An arginine on a loop, followed by three glycines, is the most distinctive residue of this site on a nuclear transport factor 2 family protein from an unclassified Rhodococcus. Beside the loop runs a helix with both basic and aromatic side chains.

Target sequence: MNNPRAHAASRATARETVERYYELIDNGEVEAIDTFVVEHFSADSFVHRPESLRGGGRLDGLERVRRFSTSAAKHSGGPGAMRIGTVLVDPCADGWNILVELHFRIGDNWSRAMEWWTFHDGKATGIQAFYWDTAAMLAPASANVETV

The starting binder is an 87-residue miniprotein: DIIEIAKKARANVGDLDEMDRAINIIYREVKSNPKYSKIVFDVAEILFYIYGIIREGKSNPDGKPSPENVAELYEYFDELIALLSKQ

A model of the two together, with the target as the first chain:
């Protein structure tokens, strides 16, 4: 990318896509996030969560990403249950790597993750989640989840 | 055995703790039993959606799933039972 203005705009657009995705989930915007995913994710995009979690593993393709995203928005913990911290944007050959520090509430306790986004050709191609404390995420909803 | 556990949980979707226990038992069996090896991720996906409704229900003022979510739970459990029954 030899045009500094186009490069800077591409970087800003990728970052805004990531931030908007989490905002739509946190606000429970089911219809909006479905439309958003169709517009901003590639046809072969994926979501990959640790296989130790309930529903973990790799969900391949836009249809599964849409189903995942709408479910996450529909069943979110309500506004403010998900907060973005540090966002790191690093270029790659024809796109971006974006690492997001994410804080989210499970029951009465806060948890932390890093989520790695990849972008190619202006579209999100994948999200990989790395959770600080998967044991806390495996606990029953009614149980004490402090495990660190 | 886990098909009957899924059917019992479906029959009692108002009991969030029962559903949580049921999906934990089902998931452990599906991950460990070679009989289910080809459907592990399909089952896991459905259980993720059920778990999302469980978490939402725990946050509701009455501690129960909404009527819309109950209808959705029936669909997810039917899908789950169909997957398990094909093995």
């Amino acid at each position: 990318m030899n045009n500094p203005r186009a490069h800077a705009a591409s970087r800003a657009t990728a970052r805004e896509t990531v931030e908007r995705y989490y905002e739509l989930i946190d606000n429970g915007e089911v219809e909006a996030i479905d439309t958003f995913v169709v517009e901003h994710f590639s046809a072969d995009s994926f979501v990959h969560r640790p296989e130790s979690l309930r529903g973990g593993g790799r969900l391949d393709g836009l249809e599964r990403v849409r189903r995942f995203s709408t479910s996450a928005a529909k069943h979110s913990g309500g506004p403010g249950a998900m907060r973005i911290g540090t966002v790191l944007v690093d270029p790659c050959a024809d796109g971006w790597n974006i690492l997001v520090e994410l804080h989210f509430r499970i029951g009465d306790n806060w948890s932390r993750a890093m989520e790695w986004w990849t972008f190619h050709d202006g579209k999100a191609t994948g999200i990989q989640a790395f959770y600080w404390d998967t044991a806390a995420m495996l606990a029953p909803a009614s149980a004490n989840v402090e495990t660190v | 055995d886990i098909i009957e556990i899924a059917k019992k949980a479906r029959a009692n979707v108002g009991d969030l703790d029962e559903m949580d226990r049921a999906i934990n038992i089902i998931y452990r069996e599906v991950k460990s039993n070679p009989k289910y090896s080809k459907i592990v991720f399909d089952v896991a996906e459905i259980l993720f959606y059920i778990y999302g409704i469980i978490r939402e229900g725990k946050s509701n003022p009455d501690g129960k799933p909404s009527p819309e979510n109950v209808a959705e739970l029936y669909e997810y459990f039917d899908e789950l039972i169909a997957l398990l029954s094909k093995q």

All structures and binding outcomes here are computed, with none measured at the bench. Each candidate adds substitutions to the baseline, the best binder so far, and is judged against it.

## Candidate 1: helix 2

N24S with Y27H is likely a large improvement. The binder's Tyr27 hydrogen-bonds to the target's Glu51 backbone, whereas His27 bonds to the backbone of Leu53 and Gly55 and lies against the glycines. Ser24, like the asparagine, only grazes the target's Arg54. Histidine may fit this exposed backbone better, though neither substitution is tested alone. Both enter the baseline.

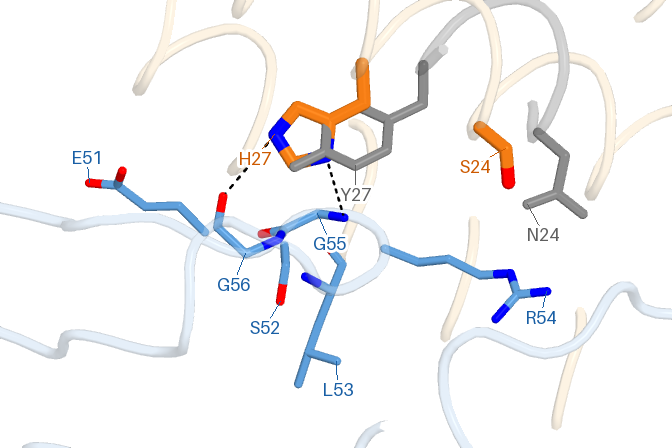
Y27H and N24S near the target's Glu51 to Gly56, with old side chains gray, new ones orange and target residues blue. Here and below, any dashes link polar atoms that lie close in one sampled model; only those that persist from model to model count as bonds in the text.

## Candidate 2: position 27

The H27F variant's predicted affinity is far below the baseline's. Phenylalanine cannot make histidine's hydrogen bonds and hardly reaches the target loop, which suggests that this position needs a polar group. His27 stays.

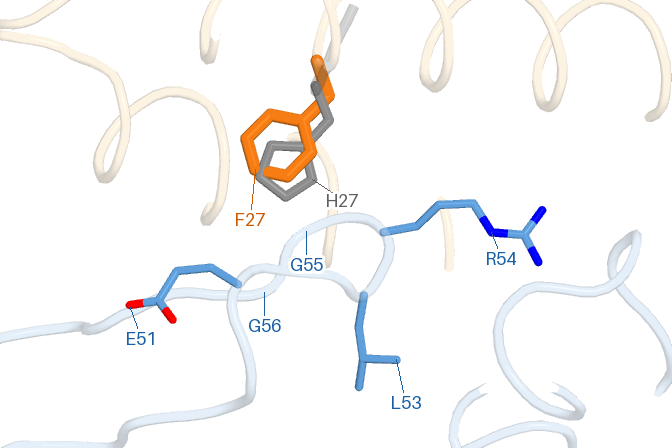
H27F beside the target's Leu53, Gly55 and Gly56.

## Candidate 3: position 51

The model classes Y51L as affinity-enhancing. Both side chains rest against the target's Arg54, but with leucine on helix 3, the binder's Asp20 and Ser24 gain hydrogen bonds to that arginine and Ile23 closes against it. The smaller residue may let Arg54 settle between the helices. Leu51 is kept.

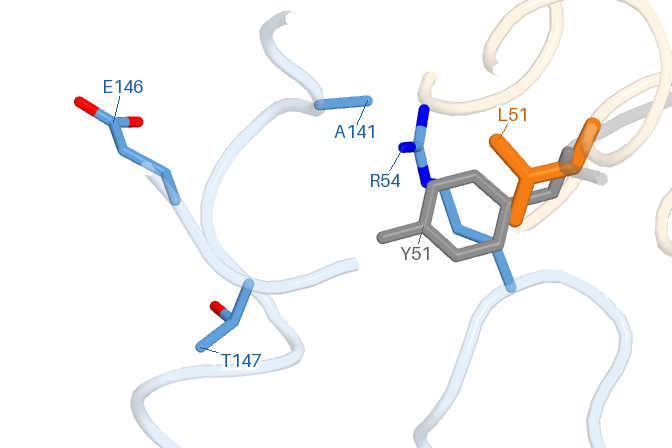
Y51L with the target's Arg54 and Ala141.

## Candidate 4: positions 23 and 44

Adding I23V and A44G should make binding tighter. Valine preserves the contact with the target's Arg54, while glycine gives up alanine's packing against Gly55. Less bulk could ease the loop's approach, but the contacts do not explain the gain. Both are carried forward.

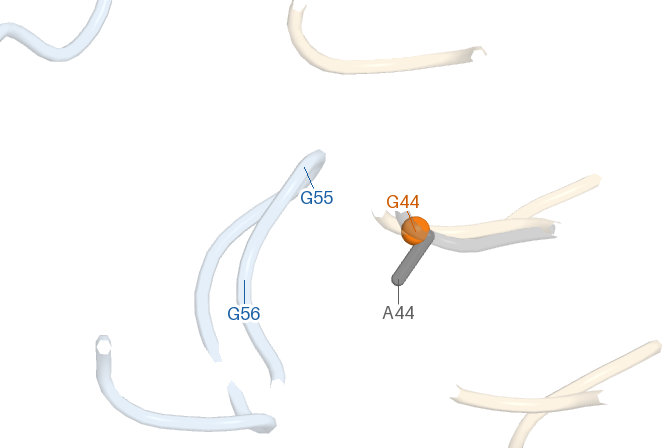
A44G opposite the target's Gly55 and Gly56.

## Candidate 5: positions 42 and 79

From what the model says, D42S with E79Q likely diminishes binding. The binder's Asp42 and Glu79 form salt bridges with the target's Arg64 and Arg67, and neither neutral replacement holds a lasting contact. The binder's Tyr49 also leaves the target's Phe68. Lost charge pairing is a plausible cause, and both acids stay.

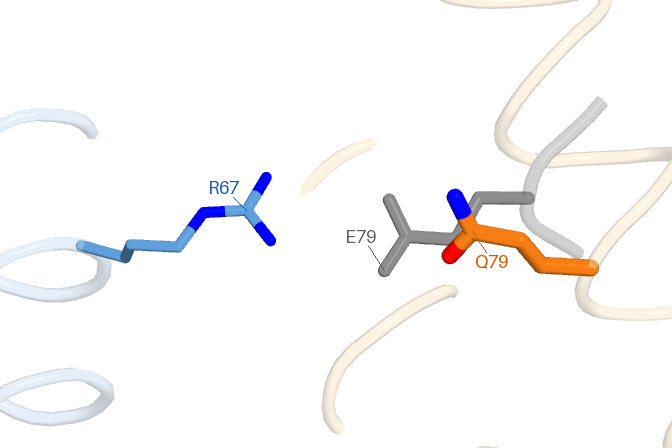
E79Q near the target's Arg67.

## Candidate 6: helices 2 and 3

Together, H27Y, F48Y, Y49L and E56Q are predicted to bring neither gain nor loss. Tyr27 still hydrogen-bonds to the target loop's backbone, and Tyr48 keeps phenylalanine's partners. Leu49 retains only the target's Arg67, losing Phe68 and Ser71, while Gln56 trades a hydrogen bond to His75 for one to the Lys74 backbone. Opposing effects may cancel here. The baseline stands.

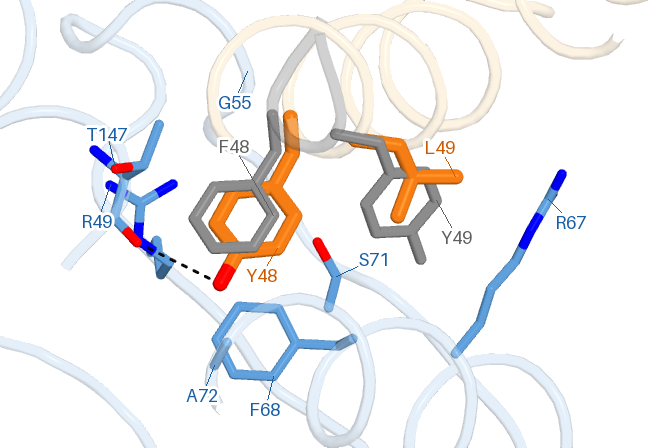
F48Y and Y49L among the target's Arg49, Gly55, Arg67, Phe68 and Ser71.

## Candidate 7: positions 41 and 79

F41L with E79P is likely a setback. Leucine largely loses the phenylalanine's contacts with the target's Glu51, Gly57 and Arg58. Proline removes the salt bridge to Arg67 and may distort helix 4, and the binder's Tyr49 again parts from the target's Phe68. Either substitution could be responsible, and both are dropped.

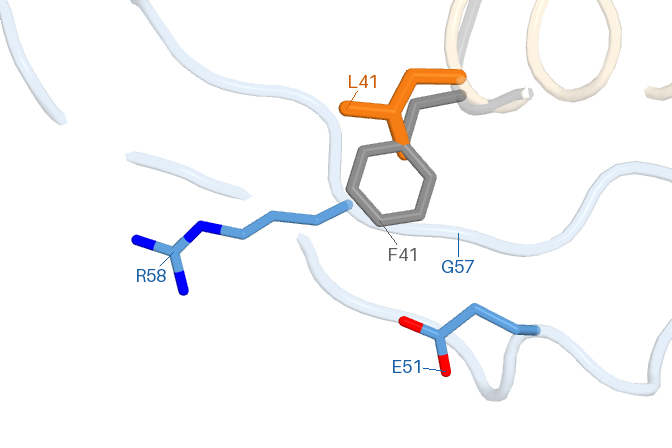
F41L beside the target's Glu51, Gly57 and Arg58.

## Candidate 8: positions 24 and 48

With S24Q and F48L, modelled affinity falls far below the baseline's. Glutamine loses serine's hydrogen bond to the target's Arg54, and the binder's Asp20 loses its own. Leu48 reaches the same target residues as phenylalanine, Arg49, Gly55 and Phe68, though perhaps less snugly without a flat ring. Neither is kept.

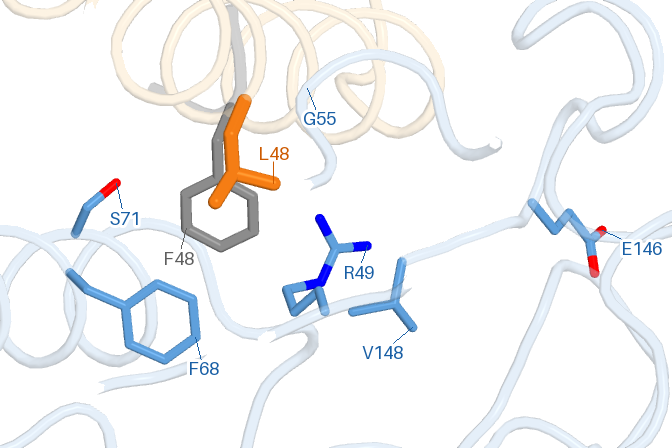
F48L with the target's Arg49, Gly55 and Phe68.

## Candidate 9: helices 2 and 3

The combination of K31H, L47W, L51Y and E56V is computed to be strongly affinity-reducing. Trp47 and Tyr51 both press on the target's Arg54, whose hydrogen bonds to the binder's Asp20 and Ser24 disappear. His31 draws back from the target's Glu51, and Val56 touches His75 without hydrogen-bonding. Crowding at Arg54 would fit candidate 3, but is not isolated here. The set is discarded.

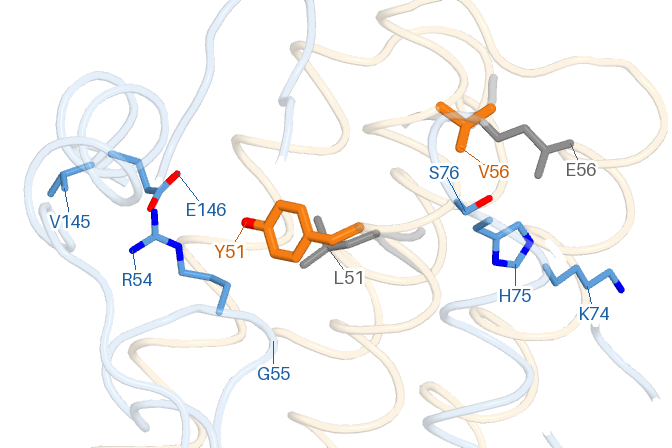
L51Y and E56V with the target's Arg54, Lys74 and His75.

## Candidate 10: along helix 3

Introducing F41D, I53A, R55K and K58M should strengthen binding. Asp41 adds a hydrogen bond to the target's Arg58 backbone, despite sitting near the like-charged Glu51. Met58 spreads over the target's Ala141, Ser142 and Val145, which lysine scarcely reached. Ala53 withdraws from the target's His75, while Lys55 keeps arginine's bond to that residue's backbone. The new contacts may outweigh the losses, and all four substitutions join the baseline.

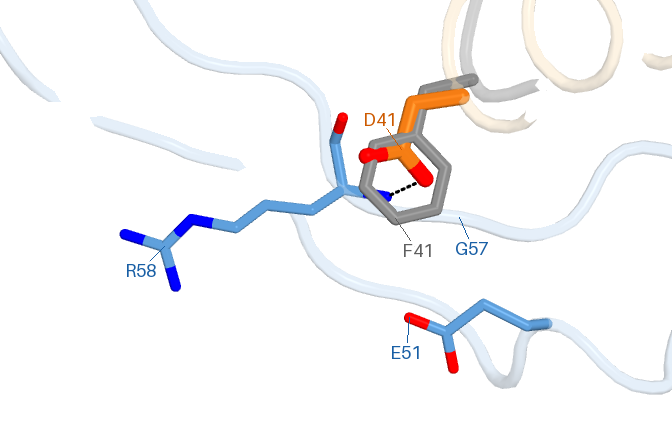
F41D next to the target's Glu51, Gly57 and Arg58.

## Candidate 11: positions 48 and 51

According to the model, F48M with L51M likely weakens binding sharply. The methionines keep their predecessors' partners, but the binder's Met58 slips off the target's Ser142 and Val145. Flexible chains may define the fit less well, although the contacts hardly account for so large a drop. The baseline is unchanged.

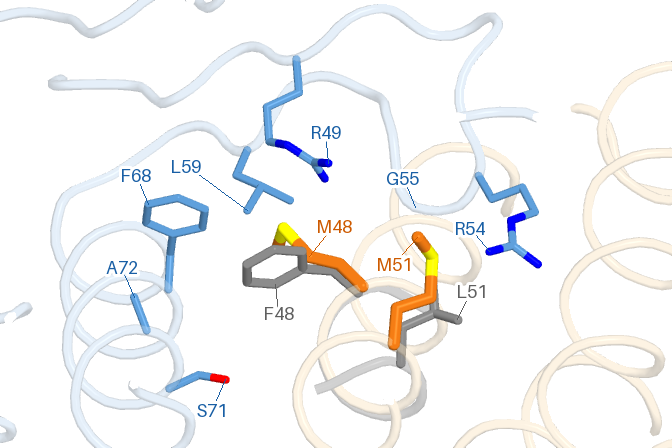
F48M and L51M with the target's Arg49, Arg54, Gly55 and Phe68.

## Candidate 12: positions 42 and 75

D42I with E75R is a large predicted step backward. Isoleucine forfeits the salt bridge to the target's Arg64, Arg75 finds no steady partner where glutamate brushed the target's Arg67, and the binder shifts position. Removing acids and adding a base probably suits this positive surface poorly. Both are rejected.

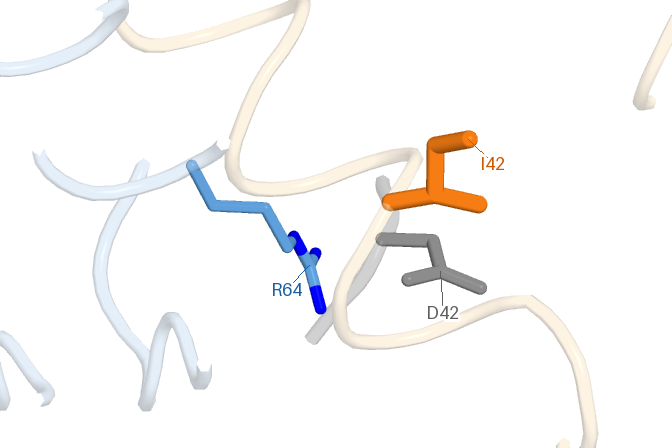
D42I facing the target's Arg64.

## Candidate 13: positions 23 and 45

V23A with E45L is likely a major setback. Alanine is too short to keep valine's contact with the target's Arg54. Leucine touches more of the target than glutamate did, adding Arg67 and Phe68, but cannot form the salt bridge to Arg64. Extra nonpolar contact apparently fails to cover these losses, so neither is retained.

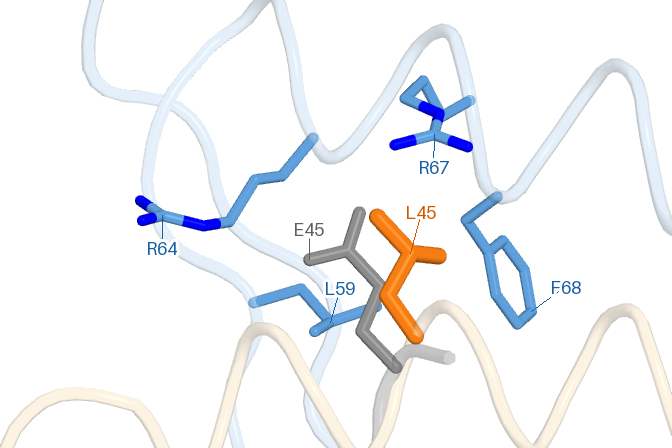
E45L among the target's Leu59, Arg64, Arg67 and Phe68.

## Candidate 14: position 56

The E56D variant's expected affinity is about the same as the baseline's. The shorter acid loses the salt bridge to the target's Lys74 but stays against His75. That bridge seems dispensable, perhaps because the binder's Glu72 also pairs with the lysine. Glu56 remains.

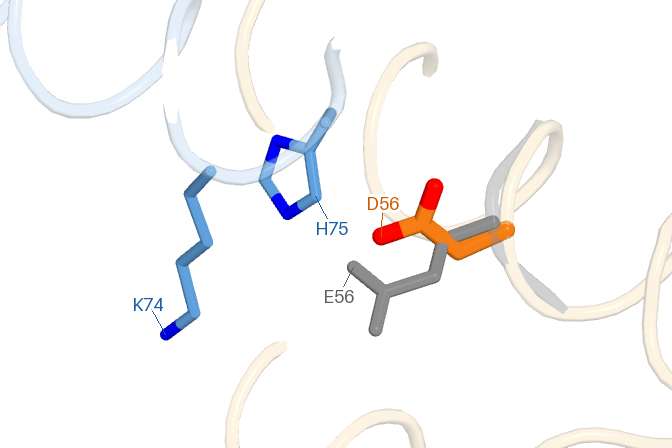
E56D near the target's Lys74 and His75.

## Candidate 15: positions 45 and 53

The prediction for E45P with A53L is strongly affinity-reducing. Proline still touches the target's Leu59 but loses the Arg64 salt bridge, and the binder's Asp41 comes away from Gly57 and Arg58, possibly because helix 3 is disturbed. The new leucine's contact with the target's His75 does not appear to compensate. The pair is dropped.

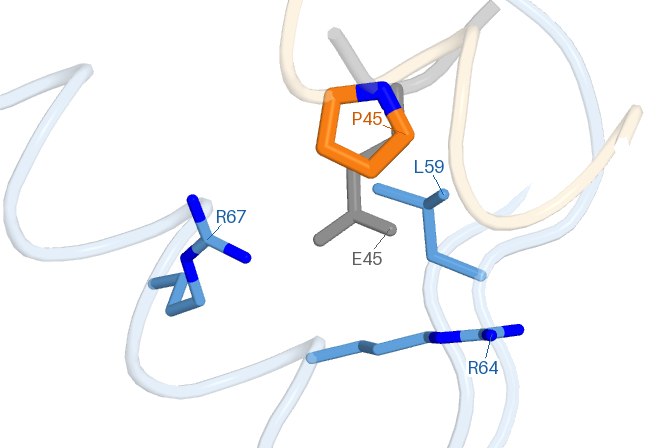
E45P with the target's Leu59, Arg64 and Arg67.

## Candidate 16: position 31

Adding K31Y should leave binding essentially no different. Tyrosine lies against the target's Glu51 and Ser52, which lysine only skims, so added contact at this edge seems to be worth little. Lys31 stays.

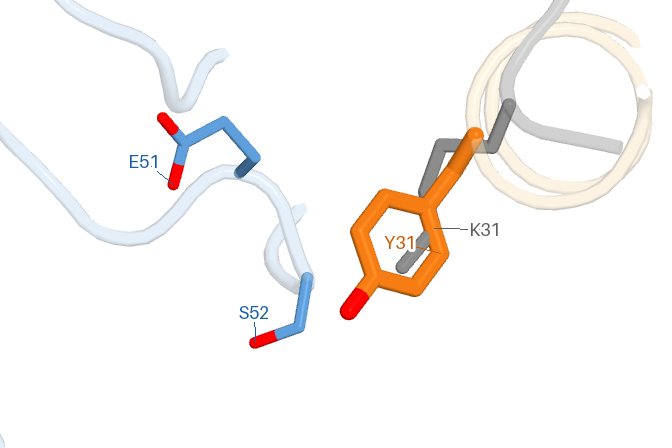
K31Y beside the target's Glu51 and Ser52.

## Candidate 17: position 45

By the model's account, E45I likely diminishes binding greatly. Isoleucine touches the target's Leu59 and Arg67, but the Arg64 salt bridge goes, and the binder's Asp41 loses its hydrogen bond to Arg58. This lone substitution agrees with candidates 13 and 15 in suggesting that the position needs its charge. Glu45 is retained.

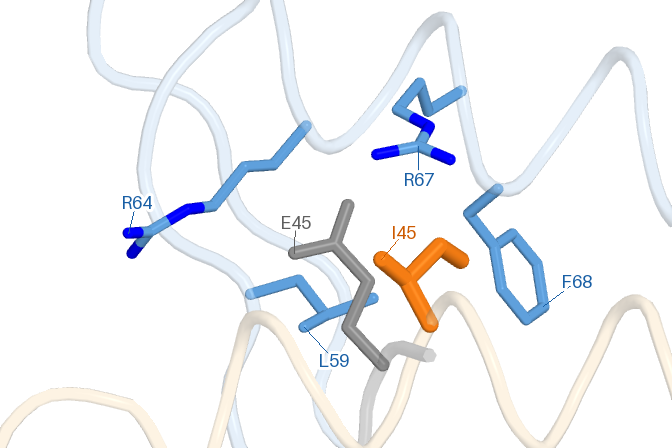
E45I among the target's Leu59, Arg64, Arg67 and Phe68.

## Candidate 18: positions 48 and 76

In terms of predicted binding, F48E with Y76E is a long step back. Glu48 gains a salt bridge to the target's Arg49, and Glu76 takes over the Arg67 pairing from the binder's Glu79. New bridges may not repay replacing an aromatic ring with a charge beside the target's Gly55 and Phe68. Neither substitution is adopted.

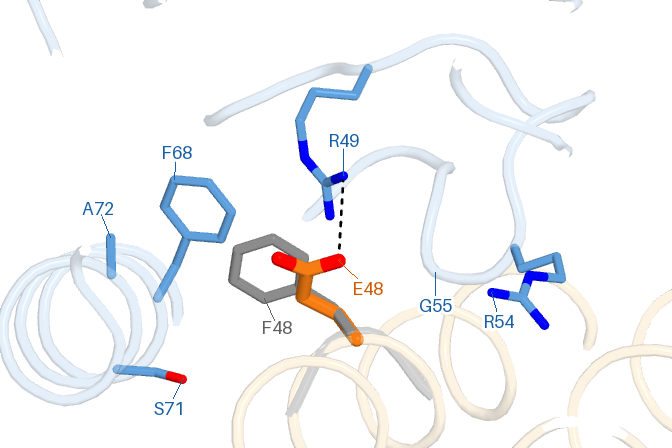
F48E with the target's Arg49, Gly55 and Phe68.

## What the target wants

The best design is candidate 10, carrying I23V, N24S, Y27H, F41D, A44G, Y51L, I53A, R55K and K58M. It is predicted to bind far better than the start, with a confidently modelled interface.

Final sequence: DIIEIAKKARANVGDLDEMDRAVSIIHREVKSNPKYSKIVDDVGEILFYILGAIKEGMSNPDGKPSPENVAELYEYFDELIALLSKQ

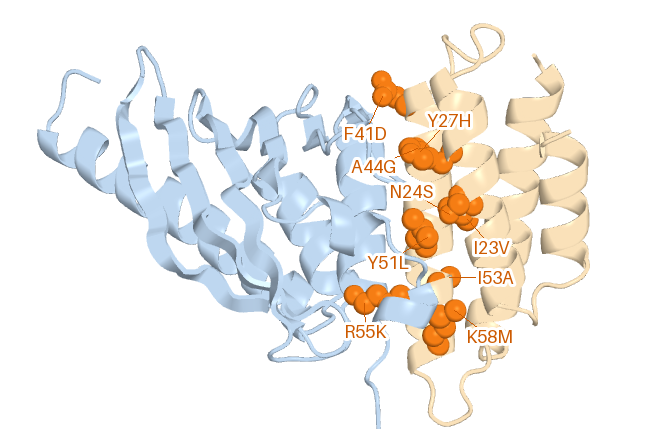
The final complex, with the target pale blue, the binder pale orange and side chains that differ from the start as orange spheres.

The predictions favor enclosing the target's Arg54 with the binder's Asp20 and Ser24 as polar partners and Val23 and Leu51 as compact nonpolar walls. Position 27 does best with a side chain that can hydrogen-bond to the loop backbone, such as histidine.

They also favor an aromatic ring at binder position 48, against the target's Arg49, Gly55 and Phe68, and acids at 42, 45 and 79 facing Arg64 and Arg67. The evidence is firmest for Glu45, since the others change only in combinations. The binder's Asp41 and Met58 extend the interface, though their separate contributions are unknown, and positions 31 and 56 tolerate some variation.

The modelled results argue against bulky rings at 47 and 51, phenylalanine at 27, proline in the contacting helices, and giving up the Arg64 salt bridges for more nonpolar contact.